The surface this binder covers on UspA, an archaeal universal stress protein, is largely hydrophobic. It spans the edge of a β-sheet, the helices on either side and a loop near the N-terminus. Every structure here is a prediction, and every verdict on binding is computed from those structures, not measured.

The target sequence is: MRGALPLSRILVAIDGTKPSMRALDMGISLARVQSNLEMDIVMVIPYPVQYVTGESPTGDLTIVERLATLKERGETILNHAKDYSVSNGVMNVKTYLKQGDPAREILELAKSISPDMIVIGNRKRGFLRGVFLGSVSQRVAANSECAVLVVK

The starting binder, an 81-residue minibinder, is: MTKFVIEYFSPDEEDEDYEQLAEKIFNKYKKKYEAEIKKKGGDPEEREKAYEKLMDNLQLLLTLLKIAFENGVDVYFYFKE

Structure prediction before any mutation:
């Protein structure tokens, strides 16, 4: 029997959109054909710098409440993705919730955990036509030290 | 920086199957690996490493294409040499 794939760990980036969930399904399919594959799932909460890094003297509670809501939604999406993956037979699942620029946070996490491959959806923003890759997937593919699978 | 891009692959094309698509992609970059092997001269250890990497990448590529076909999704695969 031919040996296992050259994969020990993959990092799947999700944001709750349909393309990201198709990326998760690809990761699940890989984990089902490759025993002992660790599938790490990351979600990055993107936030505008002026709402978070501006140390406003007002201490706007609406901004704080909006950030807490985004974090709660991110935890919910990640927990659902983990439960979905486990229910589909993936035994080694870890989750990461990050805040910041999505491409940067994904790439920094990849440097830390050294996955053999990043799996990411190719999300399009609004009605932008003619864009071959979304900006996040383009930046990840261009700057990754490991293989990148972009799922459309 | 050297990356392979698996061009847009649509599993809904009726005239192609997994094996035909895999063969086309394999042949496209096999020439690149053969040129790389020749460029390194006759070092047996480096040639063996290049061959093993080619076989590992081919196995991964065939598996990814099969899964993409079964899931009905289009994929682009980038990897570093």
């Amino acid at each position: 029997m031919r040996g296992a794939l050259p994969l020990s760990r993959i990092l799947v980036a999700i944001d709750g959109t349909k393309p990201s969930m198709r990326a998760l399904d690809m990761g699940i399919s890989l984990a089902r054909v490759q025993s002992n594959l660790e599938m790490d799932i990351v979600m990055v909460i993107p936030y505008p710098v002026q709402y978070v890094t501006g140390e406003s003297p007002t201490g706007d509670l609406t901004i704080v409440e909006r950030l807490a809501t985004l974090k709660e939604r991110g935890e919910t999406i990640l927990n659902h993705a983990k439960d979905y993956s486990v229910s589909n037979g993936v035994m080694n699942v870890k989750t990461y919730l990050k805040q910041g620029d999505p491409a940067r946070e994904i790439l920094e996490l990849a440097k830390s955990i050294s996955p053999d491959m990043i799996v990411i959806g190719n999300r399009k923003r609004g009605f932008l036509r003619g864009v071959f890759l979304g900006s996040v997937s383009q930046r990840v593919a261009a700057n990754s030290e490991c293989a990148v699978l972009v799922v459309k | 920086m050297t990356k392979f891009v698996i061009e847009y692959f649509s599993p809904d094309e009726e005239d192609e199957d997994y094996e035909q698509l895999a063969e086309k992609i394999f042949n496209k970059y096999k020439k690149k690996y053969e040129a790389e092997i020749k460029k390194k001269g006759g070092d047996p250890e480096e040639r063996e490493k290049a061959y093993e990497k080619l076989m590992d990448n081919l196995q991964l590529l065939l598996t990814l294409l099969k899964i993409a076909f079964e899931n009905g999704v289009d994929v682009y695969f980038y990897f570093k040499e």

The binder's second helix lies across target L5, P6, L7, M26 and L30, while its second strand pairs with the target's edge strand at V148 and V150. Each round edits the current lead, initially this starting design.

Q: Is Y78V predicted to improve binding?

A: No, it is roughly neutral and is set aside. On the binder's second strand, tyrosine rests against target L133, A141, V148 and V150. Valine keeps only A141 and the backbone hydrogen bond to V148, so the ring seems dispensable.

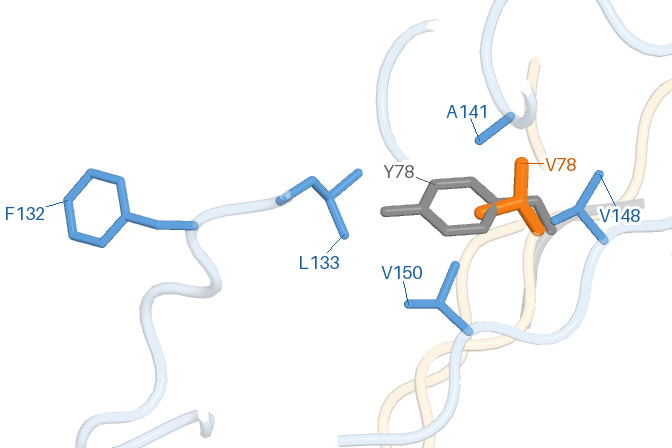
Y78V near target L133, A141, V148 and V150, with the old side chain gray, the new one orange and target residues blue. These views use one predicted model apiece and draw its polar contacts as dashes; the text follows the consensus of the predictions, so the two can differ.

Q: Is the A68K variant predicted to strengthen or weaken binding?

A: To weaken it greatly. This alanine in the binder's second helix only grazes target M26, and with lysine the complex cannot be modelled reliably. A long, charged side chain may not fit there.

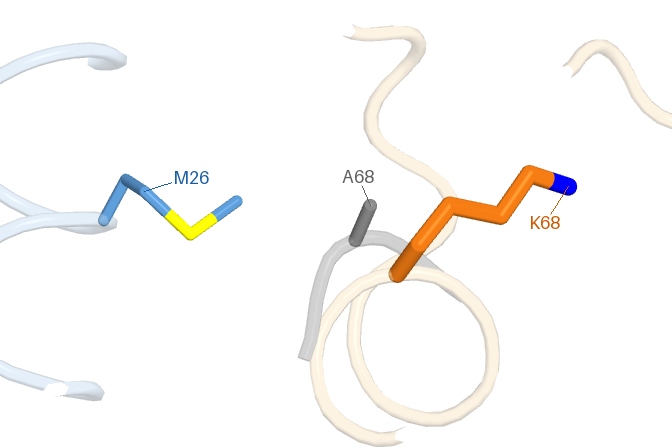
A68K beside target M26.

Q: Is the binder expected to be worse than the current lead after Y8R, L64F, V73A and F77Y?

A: Yes, far worse, with no dependable placement. Binder Y8, on the first strand, only brushes target K152, but the others meet hydrophobic surface: L64 at target L30, M117 and L149, loop residue V73 at M26 and V151, and F77 at M117, A147 and L149. This round cannot apportion blame.

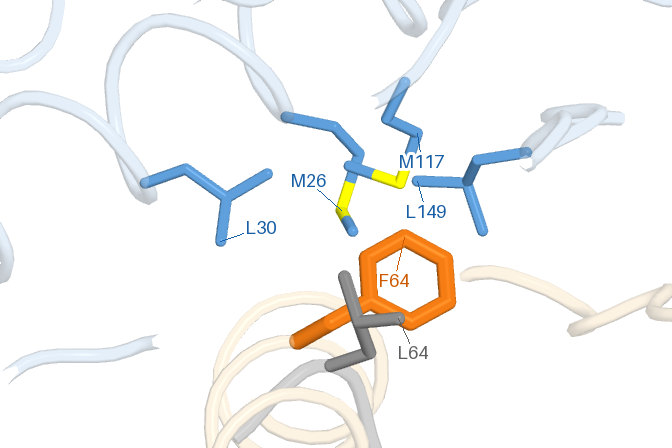
L64F, laid onto the earlier design's pose, with target M26, L30, M117 and L149.

Q: True or false: with F77L, predicted binding falls below the current lead's.

A: False; it is about level, and the lead stands. Leucine on the binder's second strand keeps target L149 while giving up M117 and A147, suggesting that a smaller hydrophobic group suffices.

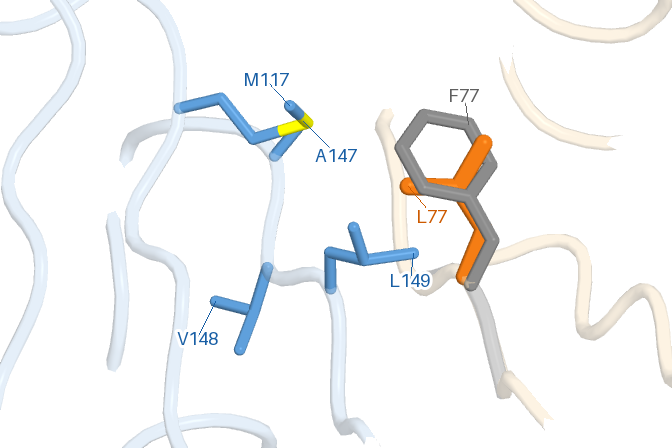
F77L with target M117, A147 and L149.

Q: What happens to predicted binding with D56E, L60A, A68T and V73A?

A: It deteriorates sharply, and the binder's position becomes uncertain. In the current lead, binder D56 touches target P6, L60 covers P6 and L7, A68 skims M26, and V73 meets R22, M26 and V151. Both new alanines remove hydrophobic bulk, a plausible cause.

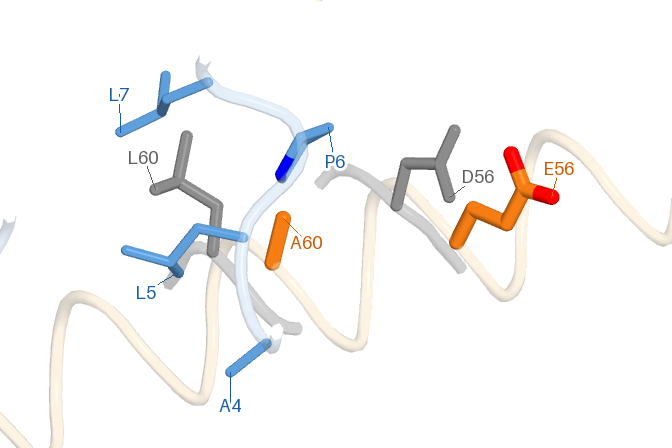
L60A and D56E near target L5, P6 and L7.

Q: True or false: L60A alone would outperform the current lead in predicted binding.

A: False, it would badly underperform, again without a reliable complex. Alanine probably cannot reach from the binder's second helix to target P6 and L7 as leucine does. This edit could by itself explain the previous round.

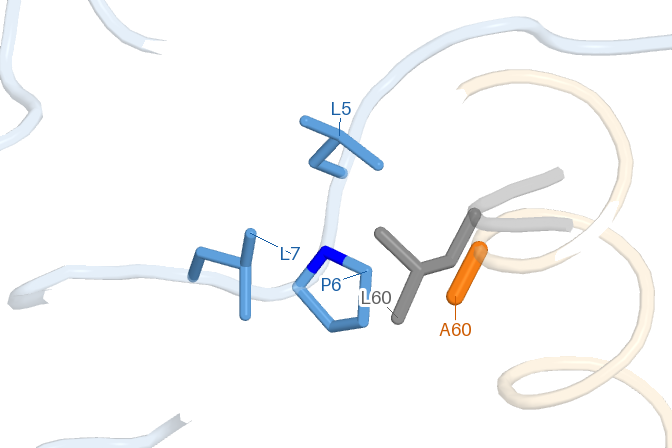
L60A facing target L5, P6 and L7.

Q: Does L64A improve predicted binding?

A: No, it is about neutral and is not kept. One helical turn from binder position 60, alanine retains target L149 but loses L30 and M117. The same truncation can evidently cost very different amounts at neighbouring sites.

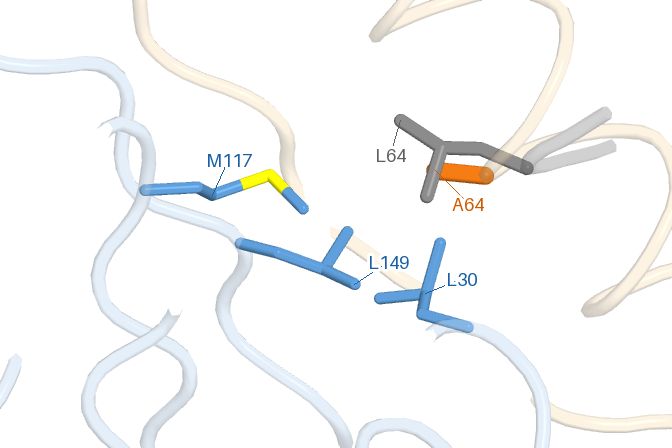
L64A with target L30, M117 and L149.

Q: Is the Y78K variant predicted to strengthen or weaken binding?

A: To strengthen it greatly, and it becomes the current lead. Lysine gives up the ring's hydrophobic contacts, keeps the strand pairing with target V148, and hydrogen-bonds to the backbone of target A141. Since valine gained nothing here, that new bond is the likely benefit: a long side chain tipped with an amine can reach a free carbonyl near a helix end.

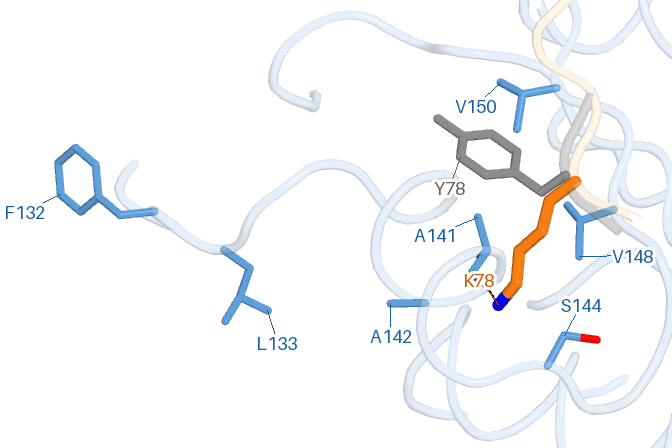
Y78K with target L133, A141, S144 and V148.

Q: Is the binder predicted to be worse after Y8R?

A: Yes, it is worse. Where the binder's tyrosine scarcely met target K152, arginine brings a positive charge close to that lysine, and the two probably repel.

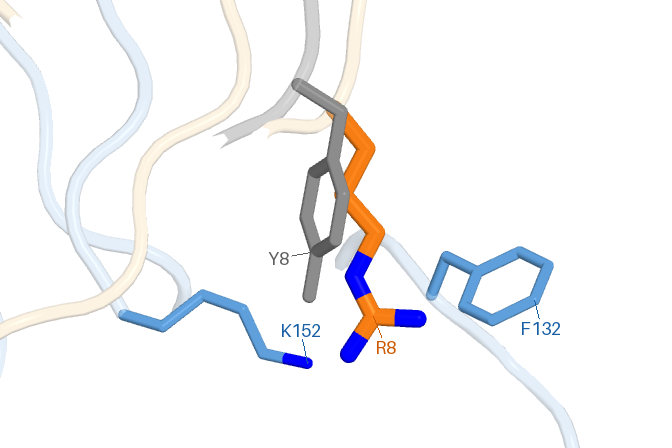
Y8R near target F132 and K152.

Q: True or false: with F4S, Y8E, L60V and L64V, the binder is no longer expected to match the current lead.

A: True, it is expected to bind less well. Binder E8 forms a salt bridge with target K152, V60 reaches P6, L7 and M117, and V64 keeps L30 and L149. However, serine in the binder's opening loop loses a faint touch on target S144 to C146, and binder N71 loses M26 and S29. An attractive charge pair does not guarantee a net gain.

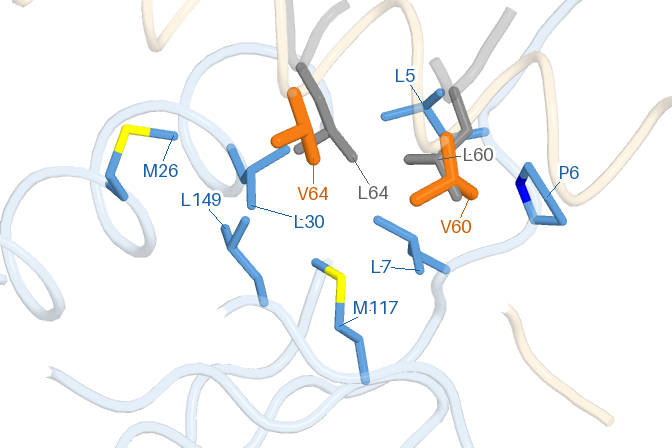
L64V and L60V with target P6, L7, L30, M117 and L149.

Q: What happens to predicted binding when the binder carries L60F?

A: It drops steeply, leaving no trustworthy arrangement. Leucine sits against target L7, and a rigid ring may suit that spot poorly. With alanine also failing, size and shape appear to matter.

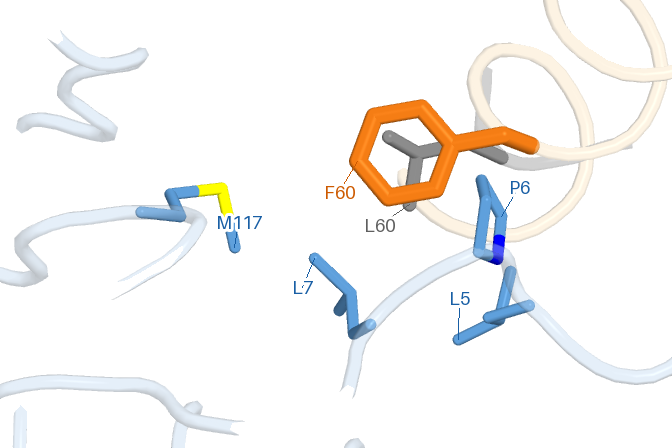
L60F beside target L5, P6, L7 and M117.

Q: True or false: the L64F variant is predicted to outperform the current lead.

A: False, it falls far behind and cannot be placed with confidence. The binder's leucine nestles against target L30 and L149. Alanine was tolerated there, so the ring probably crowds the site.

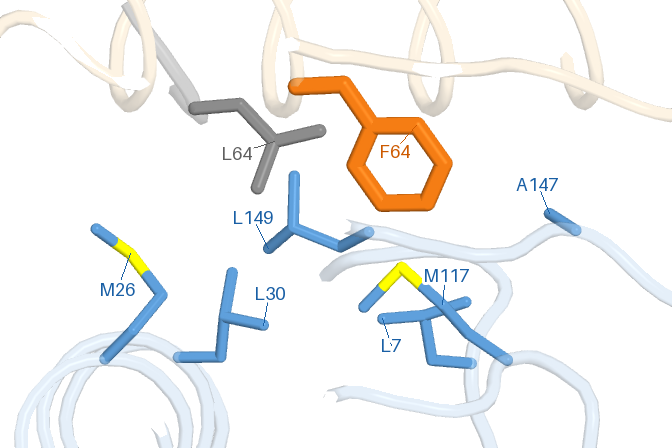
L64F among target M26, L30, M117 and L149.

Q: Is N71L expected to improve binding?

A: No, predicted binding is much worse. Asparagine, near the end of the binder's second helix, touches target M26 and hydrogen-bonds to S29. Leucine touches D25 and M26 but cannot make that bond, which may be costly in this setting.

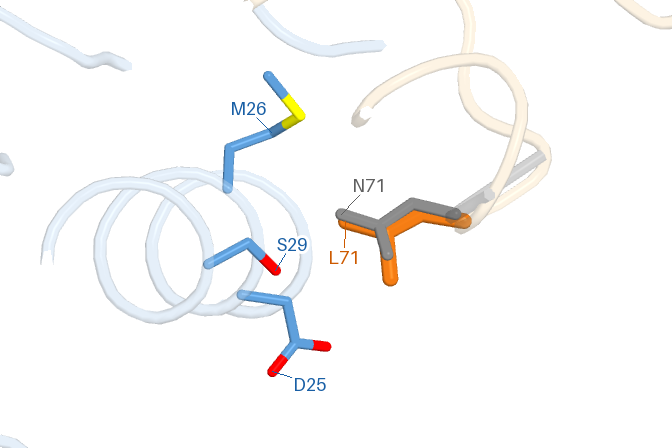
N71L with target D25, M26 and S29.

Q: Are E52Q, L60F, V75A and F79Y together predicted to strengthen or weaken binding?

A: To weaken it greatly. Glutamine in the binder's second helix loses a salt bridge to target R2, and alanine on its second strand nearly lets go of target L149 and V151. Binder Y79 settles against target A147 and F60 against L5, P6 and L7, though L60F already fared badly alone.

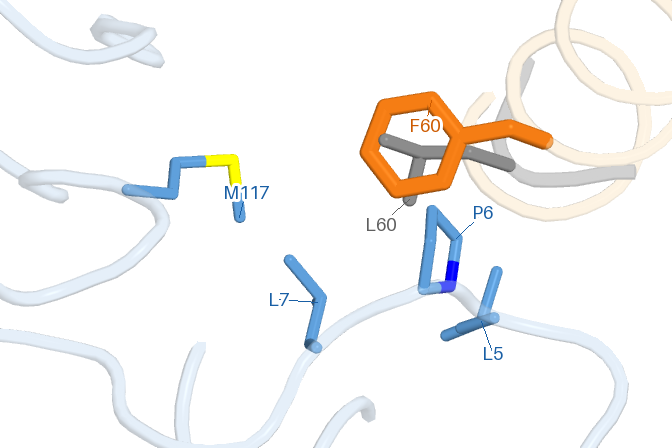
L60F with target L5, P6, L7 and M117.

Q: Is the binder predicted to be worse after E23K, E34K, E52Q and D74E?

A: Yes, much worse. Binder loop residue E74 adds a salt bridge to its backbone bond with target K152, but Q52 forfeits the bridge to target R2. Positions 23 and 34, in the binder's first helix, make no lasting contact before or after. The shift toward positive charge may hurt, but no edit is isolated.

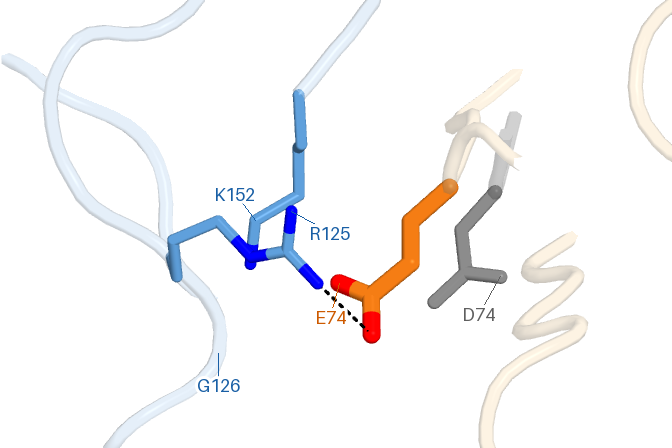
D74E near target R125, G126 and K152.

Q: True or false: with E52Q, L62V, D74E and F77I, predicted binding falls short of the current lead's.

A: True, by a wide margin. The binder again trades its salt bridge with target R2 for one with K152. Its I77 keeps target L149 but loses M117, A147 and V148, while helix position 62 stays off the interface. E52Q is a recurring suspect, though never tried alone.

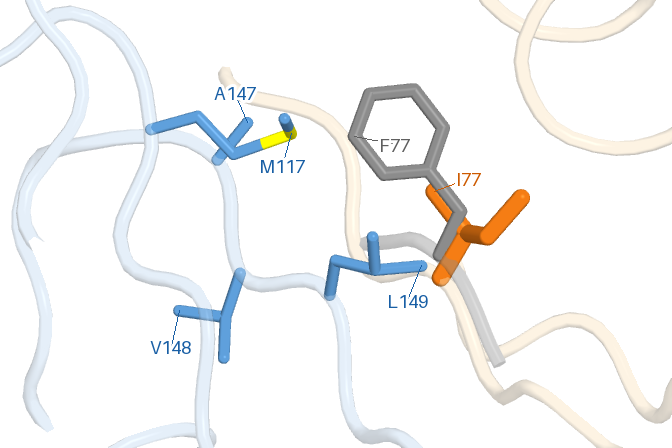
F77I with target M117, A147, V148 and L149.

Q: What happens to predicted binding with T63V, L64E, D74Y and V75H?

A: It worsens severely, and no convincing complex emerges. In the current lead, binder T63 touches target L5 and D74 pairs with the K152 backbone. Binder L64 and V75 face target L30, L149 and V151, a greasy patch that probably suits glutamate and histidine poorly.

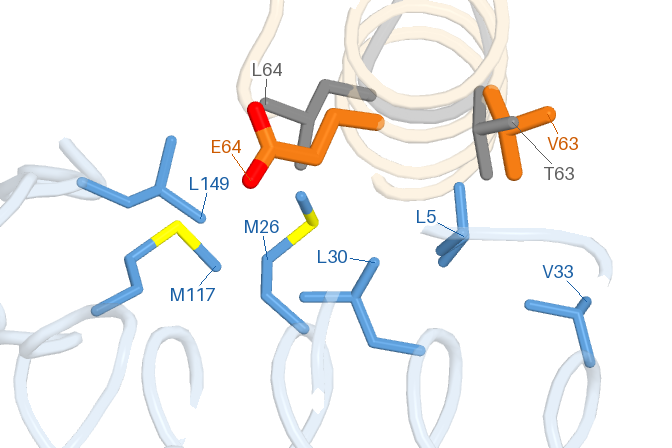
L64E and T63V, laid onto the earlier design's pose, with target L5, L30, M117 and L149.

Q: True or false: the variant with L60I, N71L, V75F and K80P would outperform the current lead in predicted binding.

A: True, it would, and it becomes the lead. Binder I60 covers target P6 as well as L7, L71 meets D25 and M26, and F75 keeps L149 but not V151. In the binder's tail, P80 exchanges a hydrogen bond to the target E145 backbone for contact with C146 and A147. No single edit can take the credit, and the contacts do not explain why N71L, so damaging alone, is accommodated here.

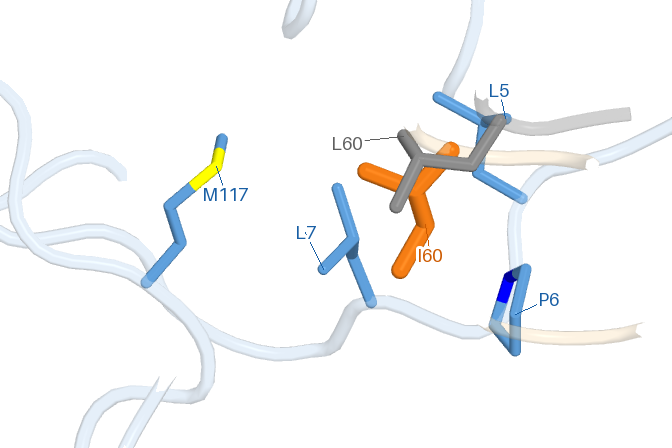
L60I with target L5, P6, L7 and M117.

The best design overall carries L60I, N71L, V75F, Y78K and K80P. Its interface is modelled with confidence, and it is predicted to bind far better than the starting design.

Its sequence is: MTKFVIEYFSPDEEDEDYEQLAEKIFNKYKKKYEAEIKKKGGDPEEREKAYEKLMDNLQILLTLLKIAFELGVDFYFKFPE

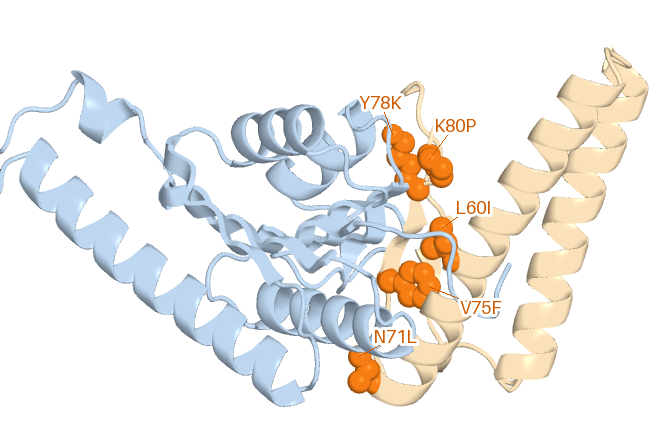
The whole final complex, with the target pale blue, the binder pale orange and side chains that differ from the start as orange spheres.

For this target, the predictions favor a binder strand paired with target V148, V150 and K152, with lysine at binder position 78 to reach the backbone around target A141. They favor a medium-sized aliphatic residue, leucine or isoleucine, at binder position 60 against target P6 and L7. The hydrophobic patch around target M26, L30, L149 and V151 stays covered by nonpolar binder residues at 64, 67, 73 and 75, although 64 tolerates alanine and nearby 77 tolerates leucine.

The predictions argue against alanine at binder position 60, phenylalanine at 60 or 64, lysine at 68, arginine at 8, and leucine at 71 as a lone edit. More tentatively, they favor keeping binder E52 and keeping charge out of the hydrophobic patch.